# Designing a minibinder against a cupin barrel protein

The target is the Cupin 2 conserved barrel domain-containing protein from the Terrabacteria group.

Target sequence: MEVGRLDMRPGRNDDLVSGAMSTAHVTVEETAGGGELAWHTAPVRQLVVTLSGTLQFVTRDGEQFVLYPGDILLAEDTVGSGHQWQLVGDDPWRRMYVVLAPGTEVAFIPE

Starting binder sequence: QKYITWKEISFISPRNREVLEKNPDYVFVQKTRDYAIVYKRIGDDYKEVGVLIYHEGLDIYRLNIFDDDGDLIVNIQEN

Structure prediction before any mutation:
């Protein structure tokens, strides 16, 4: 499980662009303030893109991450000791889940 | 805190049912319609051991149980 950014390269017109990624499924979900989820593993290999709200993740080895709007989480811990999360503050956590197609390479830069 | 059995939970998949029937010491605190924390009853005490989840977006039913070392010992997932 990693928080970070997609590797972005210059395109035409000075825009930055990621590599293409094949996806299987996309959803948007919103969890009201006070939401949490106890220790669990990721259900699938996916990107979690925070659209609004603030979330704290904790891994069982003690690392903590805070997700702000615009942050991307690469969730790959479908086995292992898991993670838990809780909302920070009263704003709902709105996020996009992007399920990666099997075998898809993701150029991801952990931060 | 109200501990319930799997029989009172509406989001039990067939594979989850098979495991939970064989392990009556697992009890639950329901947090939302789709999420319950799993506890193991040990005498008069309850130890948090995992989660029971329905992921509505993926249509996936999950049971995660961890041992005392934090190792995942039950990892069931089905549509």
């Amino acid at each position: 499980m990693e928080v970070g950014r997609l590797d972005m390269r210059p395109g035409r017109n000075d825009d930055l662009v990621s590599g293409a990624m094949s996806t299987a499924h996309v959803t948007v979900e919103e969890t009201a303030g006070g939401g949490e989820l106890a220790w669990h593993t990721a259900p699938v290999r996916q990107l979690v893109v925070t659209l609004s709200g603030t979330l704290q993740f904790v891994t069982r080895d003690g690392e903590q991450f805070v997700l702000y709007p615009g942050d991307i989480l690469l969730a790959e811990d479908t086995v292992g000791s898991g993670h838990q999360w809780q909302l920070v503050g009263d704003d709902p956590w709105r996020r996009m889940y992007v399920v990666l197609a099997p075998g898809t390479e993701v150029a991801f830069i952990p931060e | 805190q109200k501990y319930i059995t799997w029989k009172e939970i509406s989001f039990i998949s067939p594979r989850n049912r098979e495991v939970l029937e064989k392990n009556p010491d697992y009890v639950f605190v329901q947090k939302t319609r789709d999420y319950a924390i799993v506890y193991k009853r040990i005498g008069d005490d309850y130890k948090e051991v995992g989660v029971l989840i329905y992921h509505e977006g993926l249509d996936i039913y999950r049971l995660n149980i961890f041992d005392d070392d934090g190792d995942l010992i039950v990892n069931i997932q089905e549509n």

Every structure and every effect on binding described here is computed rather than measured.

## The binder's second, third and fourth strands

What does Y35F, on the binder's second strand, do to the starting design?

Prediction: It is expected to weaken binding greatly. Tyr35 rests against the target's Glu36 and Leu37, and hydrogen-bonds to Glu36 and the Ala38 backbone. Phenylalanine keeps the ring without the hydroxyl, suggesting that this polar group matters, though the variant cannot be placed reliably on the target.

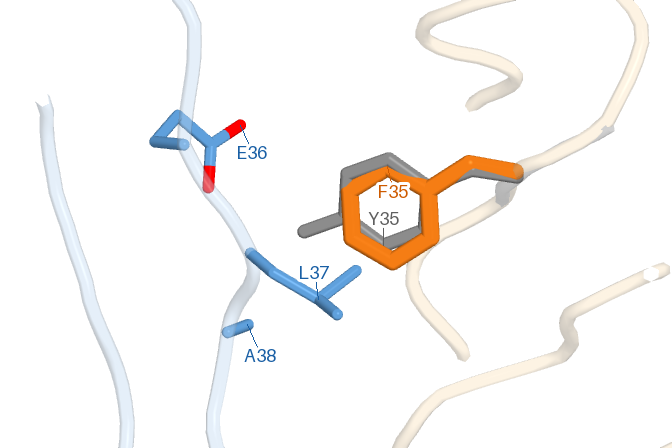
Y35F overlaid on the earlier pose near target Glu36, Leu37 and Ala38, with the old side chain gray, the new one orange and target residues blue. Only one of the repeated predictions is pictured each time, with dashes for its possible hydrogen bonds; the text counts only contacts that most of the models share.

How does R62S, on the fourth strand, fare?

Prediction: Predicted affinity is lower. Arg62 hydrogen-bonds to the side chain and backbone of target Thr41 and leans on Pro43. Serine, probably too short to reach Thr41, only grazes Pro43. Binder Leu72 picks up target Val79, but binder Gln77 loses its bond to the Pro43 backbone.

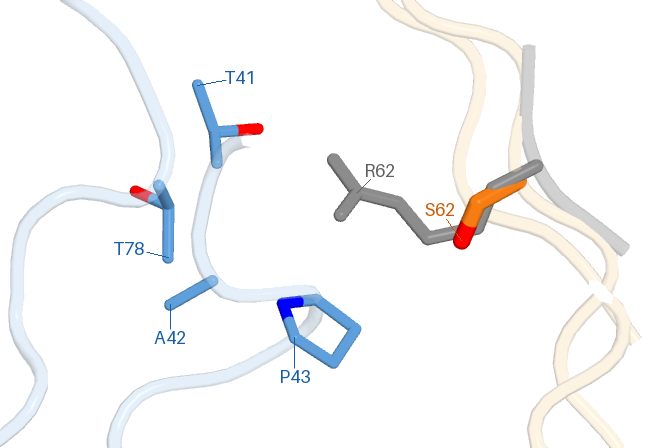
R62S beside target Thr41, Ala42, Pro43 and Thr78.

What about mutating all three strands with Y35L, V51I and F66L?

Prediction: The combination is computed to be strongly unfavorable. In the baseline, still the starting design, Val51 contacts target Ala38 and His40, while Phe66 covers a patch including Trp39, His40 and Arg60. Removing two aromatic rings could be costly, but the new pose is too uncertain to show what happens.

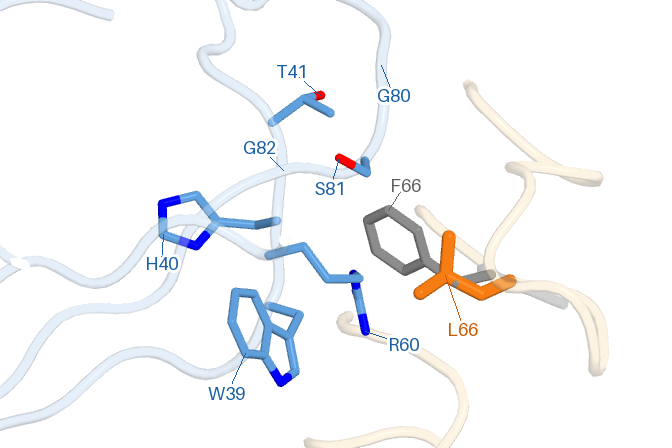
F66L overlaid on the earlier pose among target Trp39, His40, Thr41, Arg60 and Ser81.

What happens with T5S in a loop, H55W on the third strand and R62Q on the fourth?

Prediction: Predicted affinity is higher, and all three mutations enter the baseline. Where His55 meets only target Pro43, the larger tryptophan also reaches Leu37. Gln62 preserves arginine's hydrogen bonds to target Thr41, and binder position 5 makes no lasting contact either way.

Elsewhere, binder Leu72 gains target Val79, binder Phe66 loses target Gly82, and binder Gln77 moves its hydrogen bond from the backbone of Pro43 to that of Thr78. Extra nonpolar burial by tryptophan is a plausible contributor, but no mutation is tested alone.

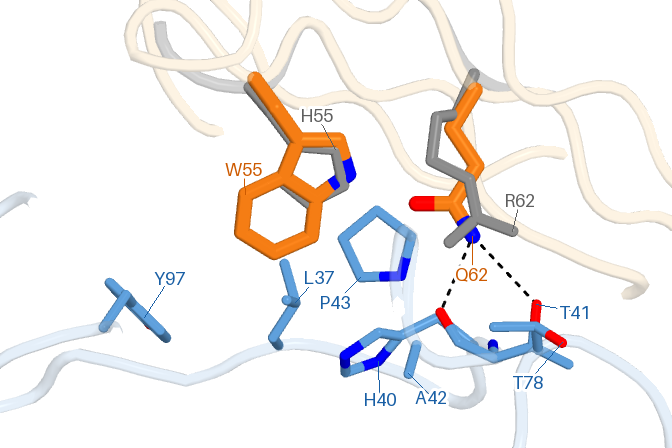
R62Q and H55W with target Leu37, His40, Thr41 and Pro43.

## The fifth strand and the wider binding face

What does Q77K do on the fifth strand?

Prediction: It is predicted to strengthen binding and is carried into the baseline. Gln77 hydrogen-bonds to the backbone of target Thr78. Lysine keeps that bond, adds others to Thr41 and the Ala42 backbone, and lies against Pro43. Its long chain and charged tip seem suited to the oxygens of these target loops. Binder Trp55 also gains contact with target His40.

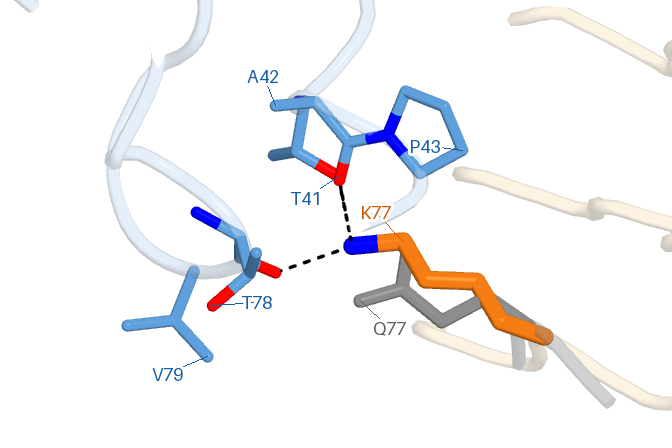
Q77K among target Thr41, Ala42, Pro43 and Thr78.

Back on the second strand, how does Y35S compare?

Prediction: The mutation is computed to be unfavorable. Tyrosine's contacts with target Glu36, Leu37 and Ala38 disappear, and serine forms no stable replacements. Together with Y35F, this suggests that the site wants a hydroxyl held out on a long, rigid ring.

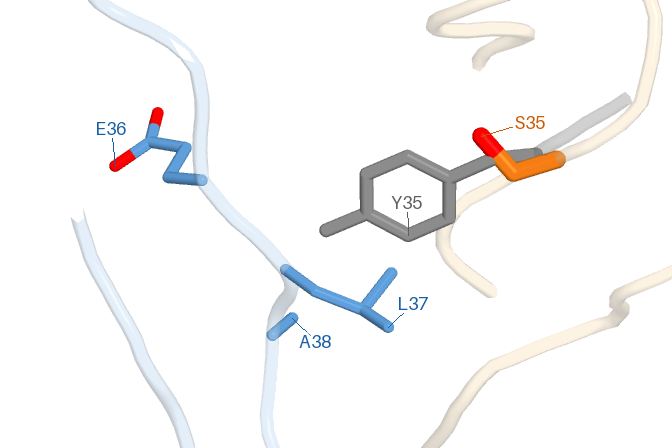
Y35S near target Glu36, Leu37 and Ala38.

What is the effect of L72Y, in the loop before the fifth strand?

Prediction: Predicted affinity falls. Leu72 sits against target Thr41 and Val79, whereas tyrosine lies on Val79 and Gly80. Binder Asn75 gains a hydrogen bond to Thr41, but binder Ile37 loses target Ala38. The bulkier ring may shift how the binder sits.

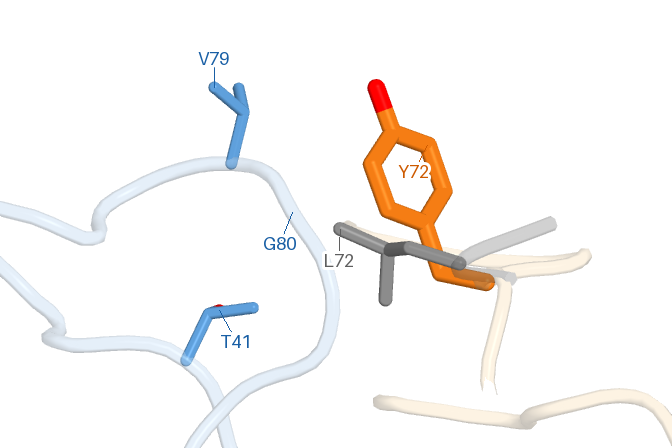
L72Y beside target Thr41, Val79 and Gly80.

How does the fourth strand respond to Q62V?

Prediction: Predicted affinity is much lower. Glutamine's hydrogen bonds to target Thr41 vanish, and valine finds no consistent contact. Binder Trp55 also loses target His40. A short hydrocarbon side chain cannot satisfy threonine's polar groups, which probably contributes.

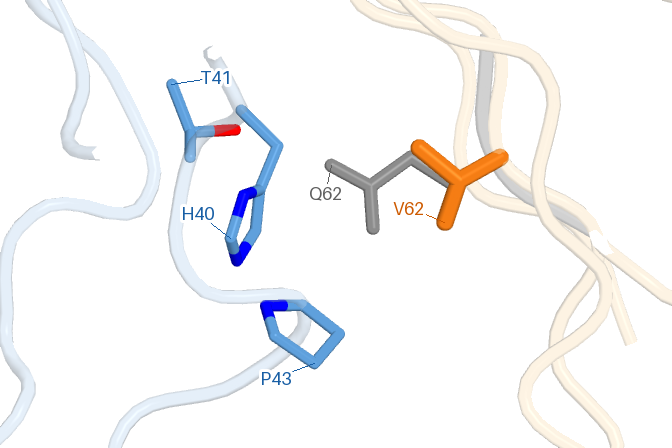
Q62V near target His40, Thr41 and Pro43.

## The binder's loops and adjoining strands

What comes of E48V on the third strand, L58N in the following loop and K77S on the fifth strand?

Prediction: Together they are predicted to weaken binding sharply. Leu58 nestles against target His25, Pro43 and Val44, and asparagine trades that packing for a hydrogen bond to His25. Ser77 loses lysine's bonds and merely brushes Pro43, while Val48 gives up a faint contact with target Ala38 and Trp39.

Binder Ile60 settles onto Pro43, but binder Ile37 loses Ala38 and binder Gly57 loses its backbone bond to His25. The cost may be shared among the mutations.

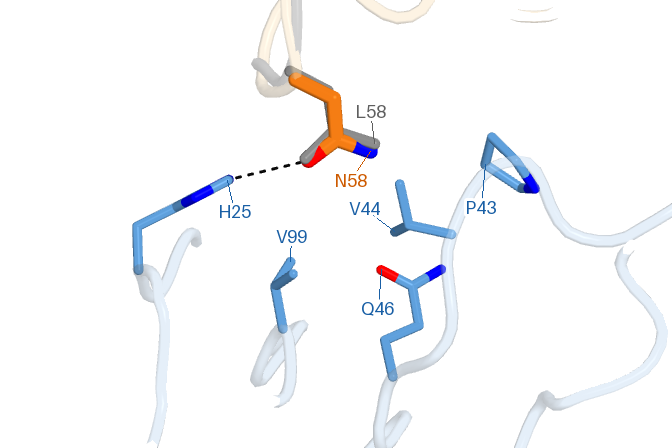
L58N with target His25, Pro43 and Val44.

What if the loop mutation W6Y accompanies Y35S and K77T?

Prediction: This design is computed to be highly unfavorable. Binder position 6 has no regular target partner before or after. Ser35 again lacks tyrosine's contacts, and Thr77 only skims target Pro43, without lysine's bonds to Thr41, Ala42 and Thr78. The drop exceeds that of Y35S alone, plausibly because of the shorter residue at 77, although W6Y cannot be excluded.

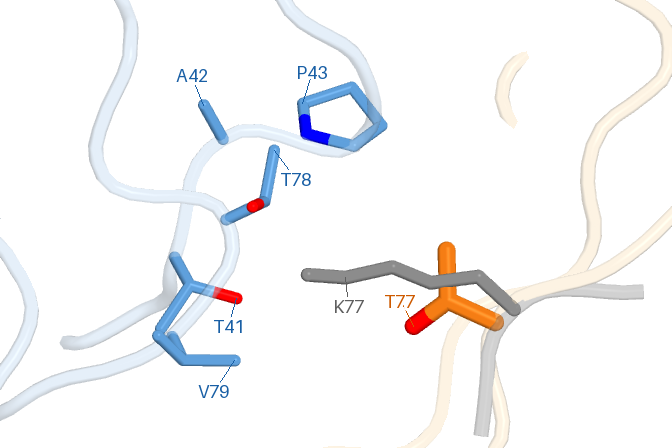
K77T among target Thr41, Ala42, Pro43 and Thr78.

How does Y35L fare with I60L on the fourth strand and G70Q in a loop?

Prediction: Predicted affinity is far below the baseline's. Ile60 only lightly meets target Pro43 and Val44, as Gly70 does Arg60 and Ser81. Losing the hydrogen bonds of binder Tyr35 is therefore the likeliest cause, but no dependable pose emerges to check this.

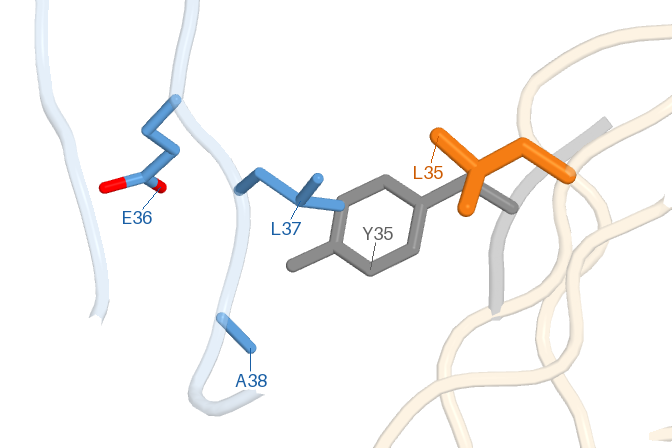
Y35L near target Glu36, Leu37 and Ala38.

## In and around the third and fourth strands

What does I53T do on the third strand?

Prediction: It is expected to weaken binding. Ile53 fits against target Leu37 and His40, while threonine holds on to neither. Though similarly branched, threonine is smaller and more polar, which presumably makes it a poorer packing partner.

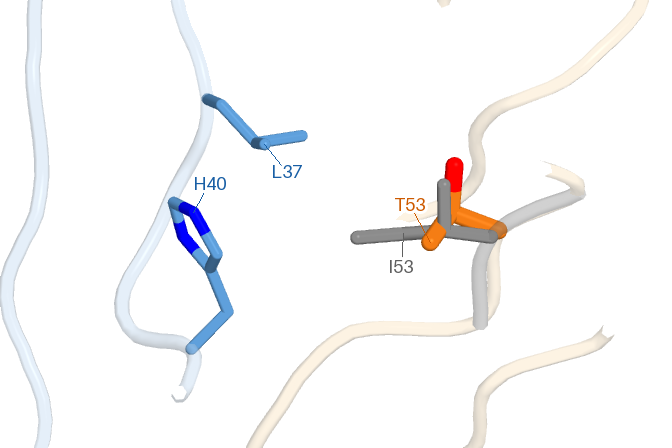
I53T beside target Leu37 and His40.

And Q62K, on the neighboring strand?

Prediction: The swap is computed to be very unfavorable. Lysine retains glutamine's hydrogen bonds to target Thr41, presses against that residue and adds a bond to the Ala42 backbone, so its own contacts do not explain the result.

However, binder Lys77 loses its bonds to Thr41 and Ala42, and binder Leu72 comes away from Thr41. The two lysines may repel each other or compete for the same oxygens, a reminder to inspect a mutation's neighbors too.

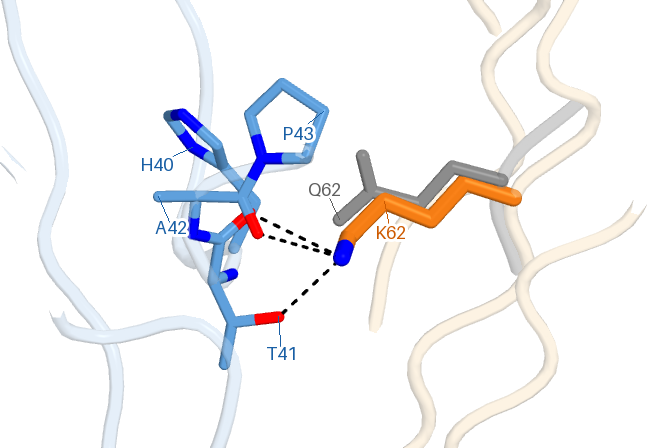
Q62K with target His40, Thr41, Ala42 and Pro43.

What follows from K31Y, V51F and N64L, on the first, third and fourth strands?

Prediction: Predicted affinity drops steeply. In the baseline, Lys31 scarcely reaches target Glu36, Val51 lies on Ala38 and His40, and Asn64 hydrogen-bonds to Thr41. Phenylalanine might crowd valine's spot, and leucine cannot make asparagine's side-chain bonds. Both ideas remain tentative, since the variant has no trustworthy placement.

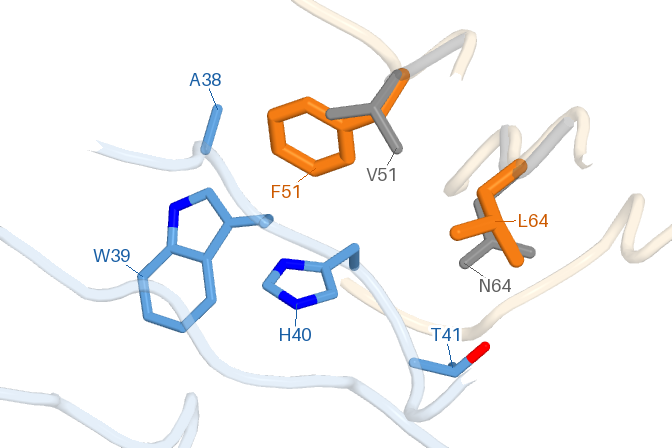
V51F and N64L overlaid on the earlier pose near target Ala38, Trp39, His40 and Thr41.

What does reversing a third-strand charge with E48K do?

Prediction: Binding is predicted to weaken. Glu48 makes only glancing contact with target Ala38 and Trp39, and lysine makes none that lasts. Binder Ile37 also slips off Ala38. These small changes leave the result largely unexplained.

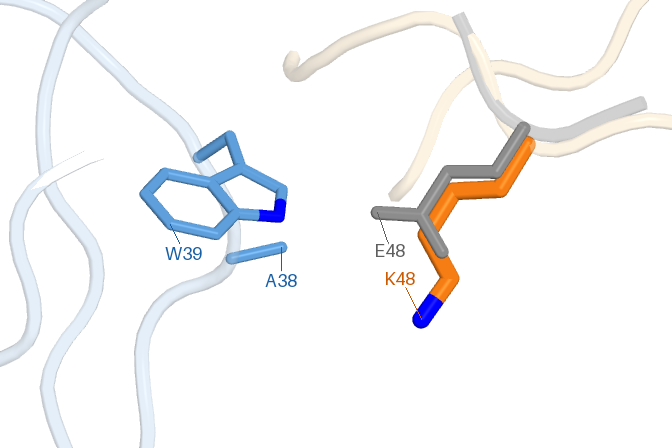
E48K near target Ala38 and Trp39.

How do the strand mutations Y35A and Q62S combine with G70E in a loop?

Prediction: The set is computed to be strongly unfavorable. It removes the side chains that hydrogen-bond to target Glu36 and Ala38 from position 35 and to Thr41 from position 62, and adds a charge where Gly70 skirts target Arg60 and Ser81. The pose is unreliable, but the outcome agrees with earlier truncations at 35 and 62.

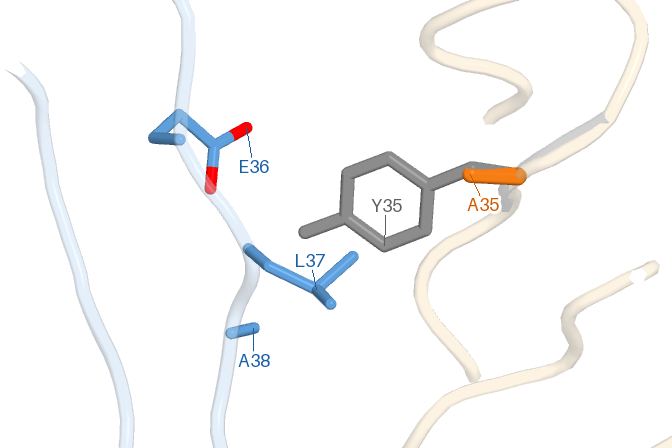
Y35A overlaid on the earlier pose beside target Glu36, Leu37 and Ala38.

What about W55V, L58V and I60M, around the turn between the third and fourth strands?

Prediction: Predicted affinity is lower. Of tryptophan's target partners Leu37, His40 and Pro43, Val55 keeps only Pro43. Val58 loses leucine's packing and just brushes target Val44 and Val99. Met60 sits more closely on Pro43, and binder Asn64 on Thr41.

Meanwhile, binder Ile53 loses His40, Gly57 its bond to His25, and Gln62 its bond to the Thr41 side chain. The valines probably leave this patch underfilled, though the individual effects cannot be separated.

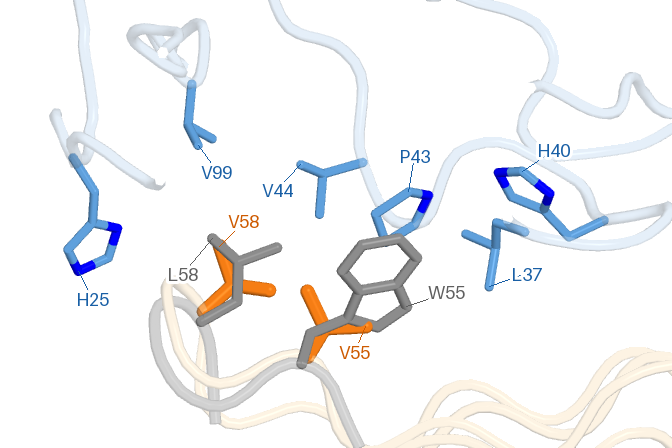
L58V and W55V with target His25, Leu37, His40, Pro43, Val44 and Val99.

## The whole interface

The best design carries T5S, H55W, R62Q and Q77K. Its predicted affinity is much higher than the starting design's, and its interface is modelled with confidence.

Final binder sequence: QKYISWKEISFISPRNREVLEKNPDYVFVQKTRDYAIVYKRIGDDYKEVGVLIYWEGLDIYQLNIFDDDGDLIVNIKEN

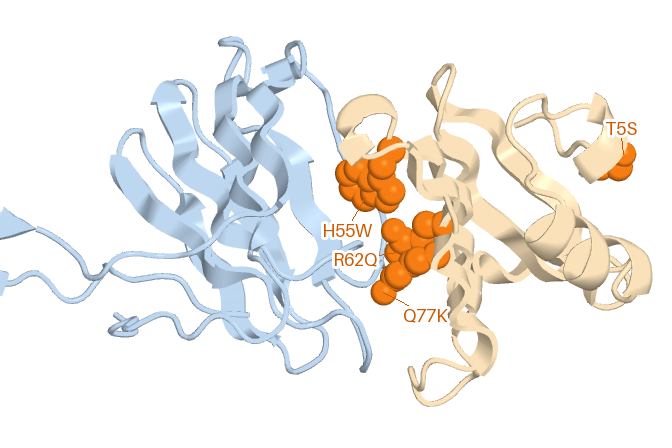
The final complex, with the target pale blue, the binder pale orange and side chains that differ from the start as orange spheres.

The predictions favor a binder whose strands follow the target loop from Glu36 to Val44. Binder position 35 prefers tyrosine, apparently for both ring and hydroxyl. Around target Thr41, the favored arrangement pairs neutral amides at binder positions 62 and 64 with a lysine at 77 that also reaches the backbone of target Ala42 and Thr78.

For packing, the predictions favor binder Ile53 over threonine and Leu72 over tyrosine. Binder Val51, Trp55, Leu58 and Phe66 supply further aliphatic and aromatic surface, although the evidence for them, as for Asn64, comes only from combined mutations.

The predictions argue against replacing Tyr35, placing a short side chain at 62, adding a lysine there alongside Lys77, or reversing the charge of Glu48. Less directly, they also discourage shrinking the side chains at binder positions 55, 58 and 77.